# An antibody Fv against a Sel1 repeat family protein

The target was a Sel1 repeat family protein from Pseudomonadota: MSLVSDTESENNEIKKAIDIVSQAFSDKDYGTALTLLKPLADLGIGEALGMLGLAYKTGSGVEPDGIKAVELLQKAVELGDVLAARNLALLYQFGMSNVEQNSEASKKYHQIAQKMGAKYGEFD

The starting Fv, numbered sequentially along its heavy (H:) and light (L:) chains, was: VH: QVQLVESGGGVVQPGRSLRLSCAASGFYFQLYNMHWIRQSPGKGLEWVAIISFVGDSTYYADSVKGRFTISRDNSKNTLYLQMNSLRAEDTAVYYCAKELGIFSVEYYAMDVWGQGTTVTVSS VL: DIQMTQSPSTLSTSVGDRVTITCRASQSISNALAWYQQKPGKAPKLLIYKASSLQSGVPSRFSGSGSGTEFTLTISSLQPDDFATYYCQQGLLPPTFGQGTKLEIK

Computed backbone of the complex, before any changes:
Amino acid sequence: MSLVSDTESENNEIKKAIDIVSQAFSDKDYGTALTLLKPLADLGIGEALGMLGLAYKTGSGVEPDGIKAVELLQKAVELGDVLAARNLALLYQFGMSNVEQNSEASKKYHQIAQKMGAKYGEFD
Amino acid sequence: QVQLVESGGGVVQPGRSLRLSCAASGFYFQLYNMHWIRQSPGKGLEWVAIISFVGDSTYYADSVKGRFTISRDNSKNTLYLQMNSLRAEDTAVYYCAKELGIFSVEYYAMDVWGQGTTVTVSS
Amino acid sequence: DIQMTQSPSTLSTSVGDRVTITCRASQSISNALAWYQQKPGKAPKLLIYKASSLQSGVPSRFSGSGSGTEFTLTISSLQPDDFATYYCQQGLLPPTFGQGTKLEIK
């Protein structure tokens, strides 16, 4: 079977932590989800920043905040989070109370998400 | 590699204070509850305190409650033990230890321990 | 607090022997039991958690069994590196340790 290095063990640990947070969001236990998410976001984990940005976009456990959502989602995109790029495209497609609708930005992030998906073996 | 290094031990008179530090490396410190355990010839291994991975929840052995304070600084990967009103029976080697699993656990086991730092309380 | 009692306190033994150390809890702890090995001047090292789960990197000659109040650490064929002091620890809050069992060369 595959060999497990120390670096791979550390990545598996982060993946396990992200799975636990994702389950808490799925269960709508936003208090738990945000508590567990904070140390991962502080570590600069791209998926964690994307999940936090989405929470501000949708008002999940926090008051909705479009500016904060954009800031967090942009950082997550820089760190390779495809879902963050898709959420930015949606955010700009419709706008939020403190972020104006912007079709050009929406199209840009949609294209970024497609390129990131193809890079990691996603097609269609 | 996972490593914990304690410091701050020494010889002090009863009633005085010491602050121990534990420097952590090689793992994601802010995902784990952390413990202090002490060891002495008279009492063997004795668990002292736990702090949650966020740092917002703590629990103490009855023998140190009200005198010792556990804390952590996740930005510095450092665990602390403030020991006030020291007594002769606090004389021990103090270990910091990492809890086995991330986040919350149903039971407590410590998979990595530091080398220990010695605290001697005598007149 | 849950008291942990180990037996024996000292065991004289030889390389190749099968070694059994027992640990008794003053009340049921289900399977919340860990075993540690400690050599002079060193910190304890985790061997077994959840009564029978072997920690990564620990040789398979070590095994643990038991639940409730009675627990056993077994070394199937003692090696020179295994002469040390062994501690059990119950994992409920507050955690408590047995007094230790010292394995000595016969």
């Amino acid at each position: 079977m595959s060999l497990v290095s120390d670096t791979e063990s550390e990545n598996n640990e982060i993946k396990k932590a992200i799975d636990i947070v994702s389950q808490a969001f799925s269960d709508k236990d936003y208090g738990t989800a945000l508590t567990l998410l904070k140390p991962l976001a502080d570590l600069g984990i791209g998926e964690a920043l994307g999940m936090l940005g989405l929470a501000y976009k949708t008002g999940s456990g926090v008051e909705p905040d479009g500016i904060k959502a954009v800031e967090l989602l942009q950082k997550a995109v820089e760190l390779g989070d495809v879902l963050a790029a898709r959420n930015l495209a949606l955010l700009y497609q419709f706008g939020m109370s403190n972020v104006e609708q912007n079709s050009e930005a929406s199209k840009k992030y949609h294209q970024i998400a497609q390129k990131m998906g193809a890079k990691y073996g996603e097609f269609d | 590699q996972v490593q914990l290094v304690e410091s701050g031990g020494g010889v002090v008179q009863p009633g005085r204070s010491l602050r121990l530090s534990c420097a952590a490396s090689g793992f994601y410190f802010q995902l784990y509850n952390m413990h202090w355990i002490r060891q002495s010839p008279g009492k063997g291994l004795e668990w002292v305190a736990i702090i949650s991975f966020v740092g917002d929840s703590t629990y103490y052995a009855d023998s140190v409650k009200g005198r010792f304070t556990i804390s952590r600084d996740n930005s510095k990967n450092t665990l602390y033990l403030q020991m006030n009103s020291l007594r002769a029976e606090d004389t021990a080697v103090y270990y910091c230890a990492k809890e086995l699993g991330i986040f919350s656990v149903e039971y407590y086991a410590m998979d990595v321990w530091g080398q220990g730092t010695t605290v001697t309380v005598s007149s | 607090d849950i008291q942990m009692t180990q037996s024996p306190s000292t065991l004289s033994t030889s390389v190749g022997d099968r070694v059994t150390i027992t640990c008794r809890a003053s009340q049921s702890i289900s399977n919340a039991l860990a075993w540690y090995q400690q050599k002079p001047g060193k910190a304890p090292k985790l061997l077994i958690y959840k009564a029978s789960s072997l920690q990564s990197g620990v040789p398979s000659r070590f095994s643990g069994s038991g639940s409730g109040t009675e627990f056993t650490l077994t070394i199937s064929s003692l090696q020179p590196d295994d002469f040390a002091t062994y501690y059990c620890q119950q994992g409920l809050l507050p955690p408590t340790f047995g007094q230790g069992t010292k394995l000595e060369i016969k």

All structures, and all verdicts on whether binding rose, fell or held steady, came from computation rather than measurement.

## CDR-H1 against the target's helices

The first mutant carried H:p.Tyr28Met, replacing a ring that lay against the target's Glu10, Ile14 and Leu43. It came out about level in the prediction, so the starting design remained the current lead. Methionine kept those neighbors and added Glu13, including a backbone hydrogen bond, which suggested that an aromatic ring was optional here.

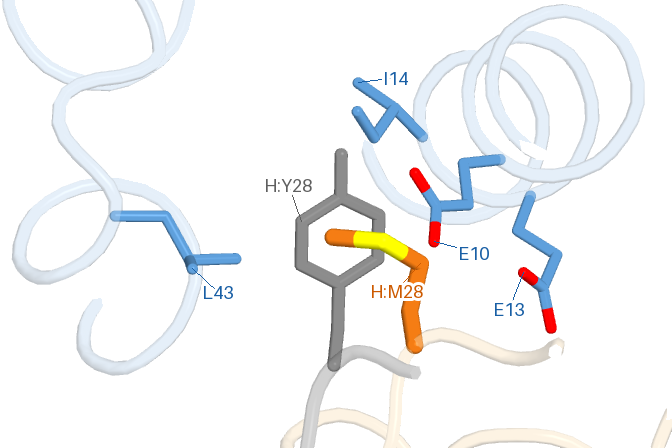
H:p.Tyr28Met beside target Glu10, Glu13, Ile14 and Leu43, with the old side chain gray, the new one orange and the target blue. The close-ups each come from a single predicted structure, whose polar contacts are dashed; a bond that most other predictions lack is treated as absent in the text.

Next, H:p.Tyr28Val was paired with H:p.Gln30Tyr, where glutamine had rested on the target's Pro39 and Leu43. The pair came out ahead in the prediction and became the current lead. H:Val28 gave up Leu43 but touched Glu10, Glu13 and Ile14, with a backbone hydrogen bond to Glu13. H:Tyr30 kept glutamine's partners and hydrogen-bonded to Asp42, while H:Leu31 gained Glu13 and Ala17. Tyrosine plausibly suited a site offering both nonpolar surface and a carboxylate, though neither substitution was tested alone.

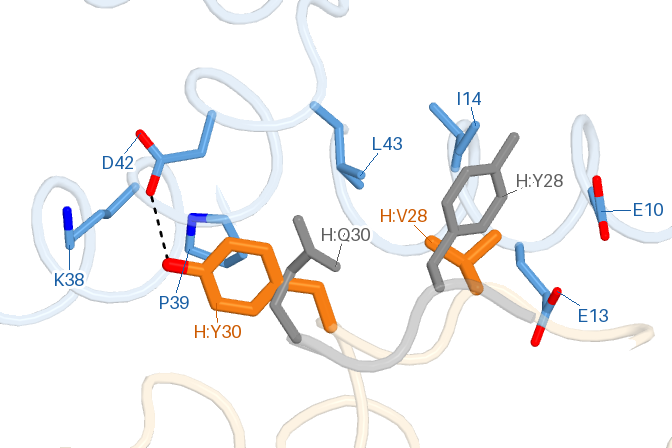
H:p.Tyr28Val and H:p.Gln30Tyr with target Glu10, Glu13, Ile14, Pro39, Asp42 and Leu43.

## Aromatic side chains across the heavy-chain loops

H:p.Tyr32Leu and H:p.Phe53Ile exchanged two rings for aliphatic groups. The tyrosine had hydrogen-bonded to the target's Glu13, and the phenylalanine, in CDR-H2, had covered Leu36 and Pro39. This mutant was expected to be a much weaker binder than the current lead. No reliable complex emerged. Leucine could not supply the side-chain hydrogen bond and isoleucine offered less flat surface, so either might have been responsible.

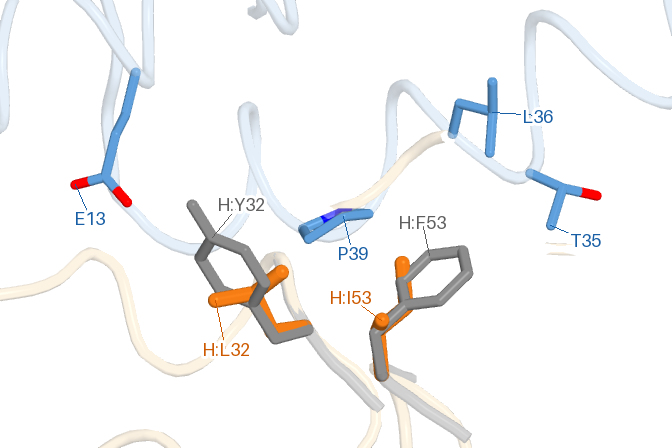
H:p.Tyr32Leu and H:p.Phe53Ile overlaid on the lead's pose, near target Glu13, Thr35, Leu36 and Pro39.

H:p.Val28Arg put a charge beside the target's Glu10, Glu13 and Ile14, while H:p.Phe103Leu shrank a CDR-H3 residue that touched Ala17, Ile20 and Leu36. The prediction left this mutant far behind. Its placement was uncertain, but leucine may have underfilled the hydrophobic patch, or arginine may have fitted poorly against Ile14.

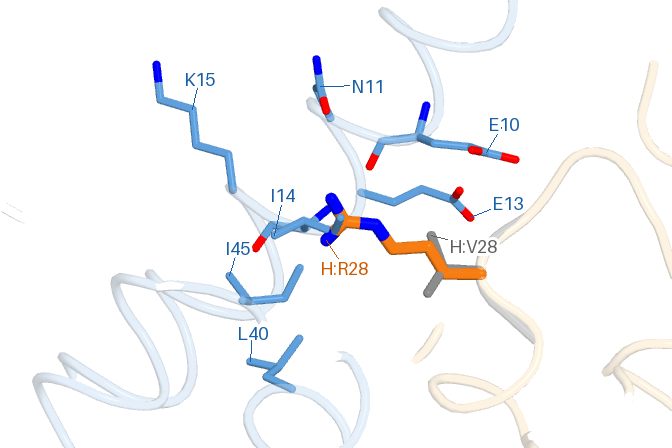
H:p.Val28Arg overlaid on the lead's pose, with target residues including Glu10, Glu13 and Ile14.

Another mutant combined H:p.Tyr30Arg, at the contact with the target's Pro39, Asp42 and Leu43, and H:p.Phe103Ile, over Ala17, Ile20 and Leu36. It was expected to bind far more weakly, and could not be positioned with confidence. Arginine could in principle have paired with Asp42, but any such benefit apparently failed to offset losing two rings.

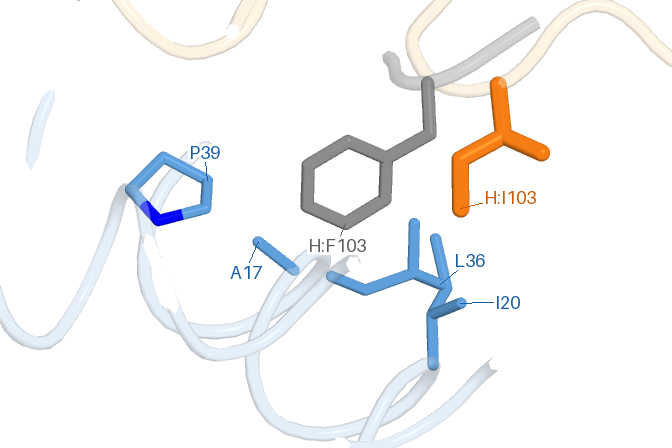
H:p.Phe103Ile overlaid on the lead's pose, facing target Ala17, Ile20, Leu36 and Pro39.

H:p.Gly26Ser, H:p.Phe53Trp and H:p.Phe103Gly came together. The glycine had only grazed the target's Glu10, whereas both phenylalanines leaned on Leu36 and its surroundings. The trio finished well behind in the prediction, without a dependable pose. Removing the whole side chain of H:Phe103 was an obvious suspect, although tryptophan's bulk or the loss of glycine's flexibility could also have mattered.

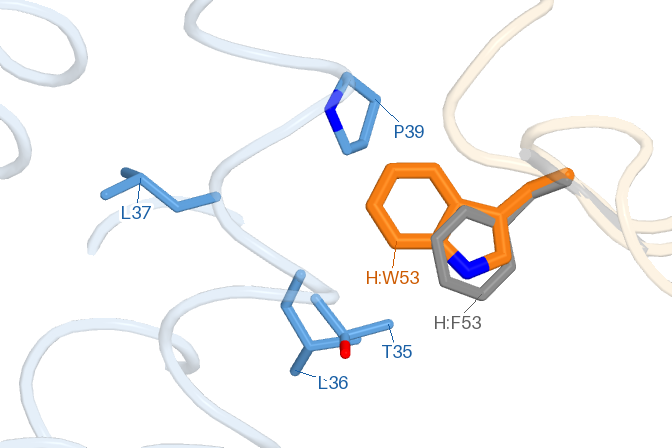
H:p.Phe53Trp overlaid on the lead's pose, next to target Thr35, Leu36, Leu37 and Pro39.

## The start of CDR-H1

H:p.Phe27Asn altered a residue that merely brushed the target's Glu10 and Glu13. The result was expected to be a far weaker binder, and no convincing complex was found. Such faint contacts did not explain the drop. An aromatic residue here often braces CDR-H1 against its own domain, so the loop may have lost support.

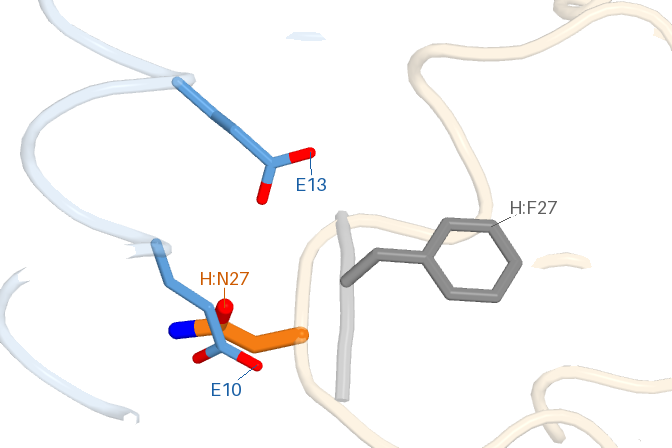
H:p.Phe27Asn overlaid on the lead's pose, near target Glu10 and Glu13.

H:p.Phe27Arg revisited that lightly touching position, alongside H:p.Phe53Gln at the contact with the target's Leu36 and Pro39. The mutant trailed by a wide margin in the prediction and had no trustworthy pose. Both substitutions made hydrophobic positions polar, possibly costing loop support and target packing at once.

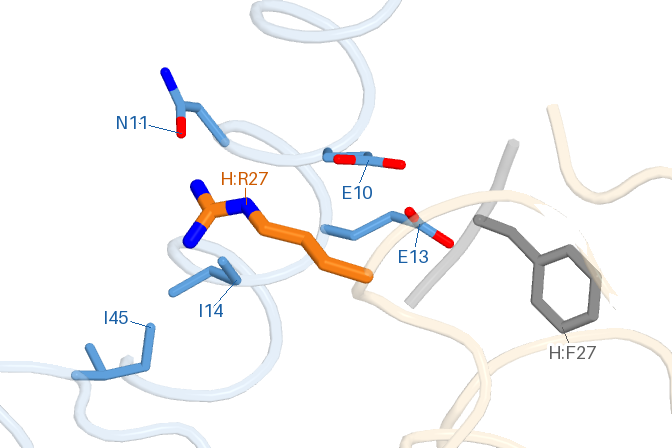
H:p.Phe27Arg overlaid on the lead's pose, with target residues including Glu10, Glu13 and Ile14.

## Target Glu13 and the rim of the interface

H:p.Tyr32Arg replaced the tyrosine that lay against the target's Glu13 and hydrogen-bonded to it. Expected to be a stronger binder, this mutant took over as the current lead. Arginine formed a salt bridge with Glu13, while H:Ile102 traded its Glu13 contact for Ile20. Because the substitution stood alone, it earned the credit, probably by giving the carboxylate a charged partner instead of a neutral one.

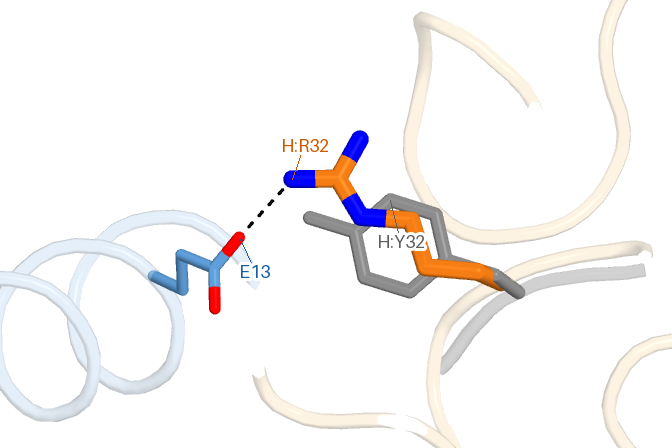
H:p.Tyr32Arg with target Glu13.

H:p.Val54Asp in CDR-H2 was joined by H:p.Glu99Asp and H:p.Tyr108His in CDR-H3. None of the old residues had touched the target consistently. The mutant came out ahead in the prediction, and all three substitutions were carried forward. Only H:Asp54 reached the target, just skimming Thr35. Elsewhere, H:Ile102 regained Glu13 and H:Leu31 lost Pro39. These small shifts did not clearly explain the gain, which may have reflected loop shape.

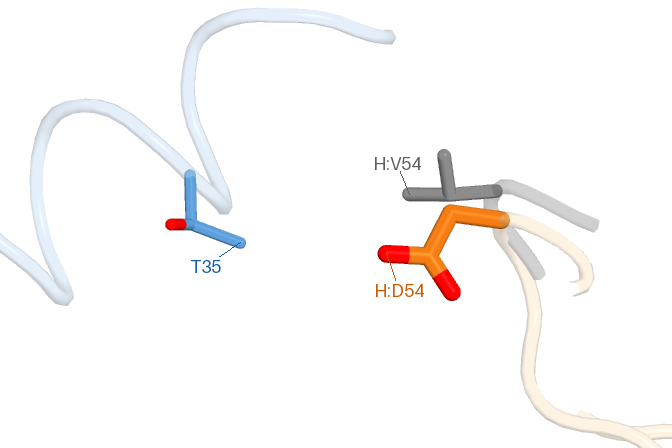
H:p.Val54Asp with target Thr35.

## The hydrophobic surface and its borders

H:p.Leu31Asn changed a residue nestled against the target's Glu13, Ala17 and Leu40. The prediction put it far behind the current lead. The Fv adopted a different pose, in which asparagine made no persistent target contact. A polar amide, although similar in size to leucine, seemingly could not anchor the loop on this largely nonpolar spot.

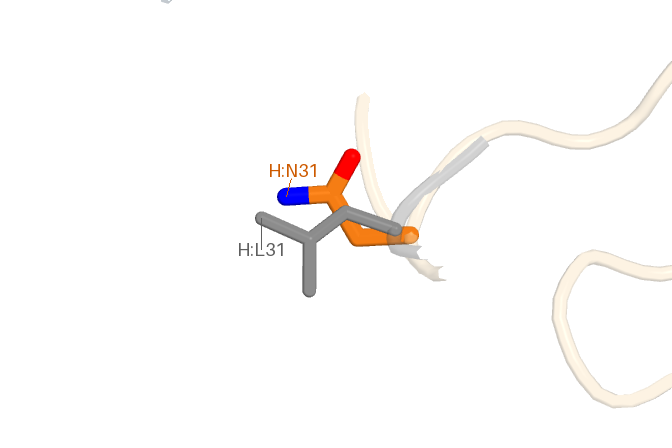
H:p.Leu31Asn, with the earlier binder overlaid on the mutant's pose and no target residue within drawing range.

H:p.Ile102Phe and H:p.Phe103Asn moved the ring one position along CDR-H3. Isoleucine had touched the target's Glu13, Lys16, Ala17 and Ile20, and phenylalanine by now covered Ala17, Ile20, Val21 and Leu36. A much weaker binder was expected from this exchange. H:Phe102 kept isoleucine's partners and added Leu36, but H:Asn103 only grazed Thr35. H:Leu31 shifted from Glu13 and Ala17 toward Pro39 and Leu43, and H:Phe53 lost Leu36. A neighboring ring apparently could not stand in for H:Phe103.

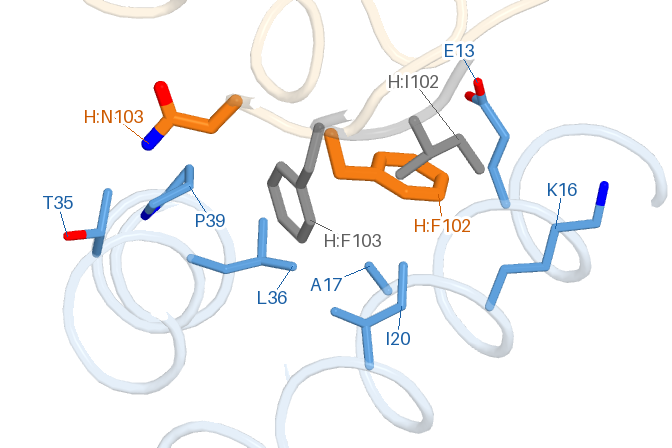
H:p.Ile102Phe and H:p.Phe103Asn among target residues including Glu13, Lys16, Ala17, Ile20, Thr35 and Leu36.

H:p.Phe27Arg returned, this time with H:p.Tyr30Leu. In the current lead, H:Phe27 made a backbone hydrogen bond to the target's Glu10, and H:Tyr30 met Pro39, Asp42 and Leu43. The pair fell far behind in the prediction. Arginine preserved the backbone bond, and leucine kept Pro39 and Leu43 but lost Asp42. H:Leu31 picked up Ile14, while H:Val28 lost its hydrogen bond to Glu13. The missing bonds, weaker loop support, or both could have accounted for the decline.

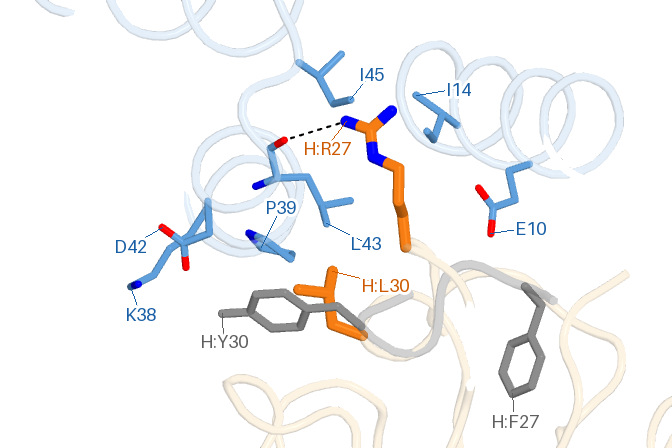
H:p.Phe27Arg and H:p.Tyr30Leu with target residues including Glu10, Pro39, Asp42 and Leu43.

H:p.Val28Tyr and H:p.Asp54Val restored two starting residues, accompanied by H:p.Phe103Lys. The valine had contacted the target's Glu10, Glu13 and Ile14, the aspartate had skimmed Thr35, and the phenylalanine had covered the patch around Ile20. This mutant was expected to be a much weaker binder, and its pose was unresolved. Since both restored residues had worked in earlier modelled complexes, lysine's charge on a hydrophobic surface was the likeliest cause.

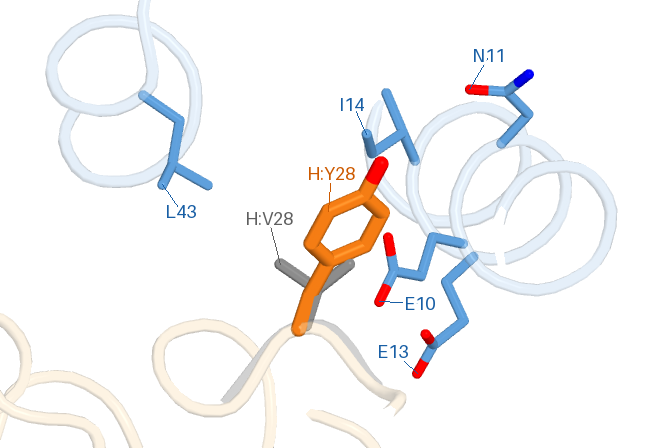
H:p.Val28Tyr overlaid on the lead's pose, with target residues including Glu10, Glu13, Ile14 and Leu43.

H:p.Phe27Tyr, H:p.Leu31Ile and H:p.Phe103Asp changed, respectively, the residues at the target's Glu10, at Glu13, Ala17 and Leu40, and at the Ile20 patch. The combination came out far behind in the prediction, with no credible placement. Burying aspartate against nonpolar side chains would be costly, though the two conservative substitutions could not be cleared.

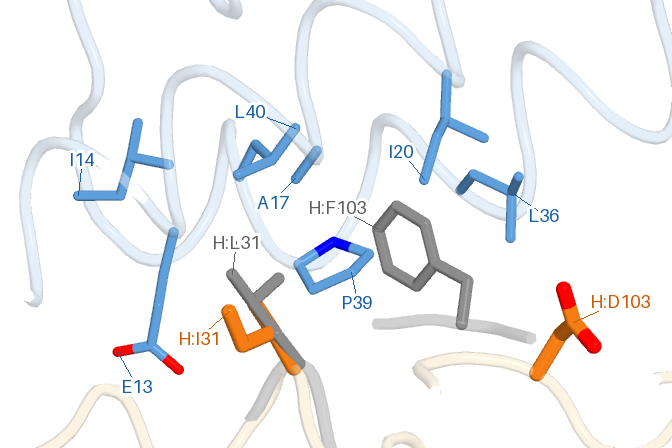
H:p.Leu31Ile and H:p.Phe103Asp overlaid on the lead's pose, with target residues including Glu13, Ala17, Ile20, Leu36 and Leu40.

## What this target wants from a binder

The best design carried H:p.Tyr28Val, H:p.Gln30Tyr, H:p.Tyr32Arg, H:p.Val54Asp, H:p.Glu99Asp and H:p.Tyr108His. It was expected to be a much stronger binder than the starting Fv, although confidence in its modelled interface was only moderate.

Its sequence was: VH: QVQLVESGGGVVQPGRSLRLSCAASGFVFYLRNMHWIRQSPGKGLEWVAIISFDGDSTYYADSVKGRFTISRDNSKNTLYLQMNSLRAEDTAVYYCAKDLGIFSVEYHAMDVWGQGTTVTVSS VL: DIQMTQSPSTLSTSVGDRVTITCRASQSISNALAWYQQKPGKAPKLLIYKASSLQSGVPSRFSGSGSGTEFTLTISSLQPDDFATYYCQQGLLPPTFGQGTKLEIK

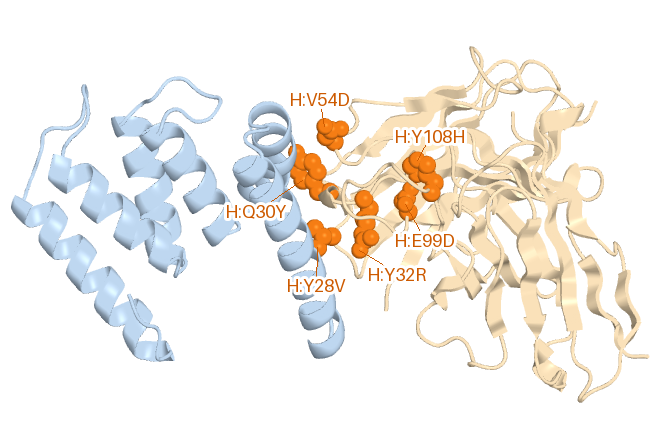
The final complex, with the target pale blue, the binder pale orange and side chains that differ from the start as orange spheres.

The predictions favored a hydrophobic heavy-chain center laid across the target's helices: H:Leu31 on Ala17 and Leu40, H:Phe53 on Leu36 and Pro39, H:Ile102 along Lys16 to Ile20, and H:Phe103 over Ala17, Ile20, Val21 and Leu36. At the acidic borders, they favored a positive charge, H:Arg32, against Glu13 and a hydrogen-bonding ring, H:Tyr30, at Asp42. H:Val28 sufficed beside Ile14, where a large ring appeared unnecessary.

They disfavored asparagine in place of either H:Leu31 or H:Phe27, even though the latter bonded to the target only through its backbone. Every mutant that replaced H:Phe53 or H:Phe103 also fell far behind, always with other substitutions present, so the cautious reading was to keep both rings and keep charged or polar groups off the hydrophobic surface.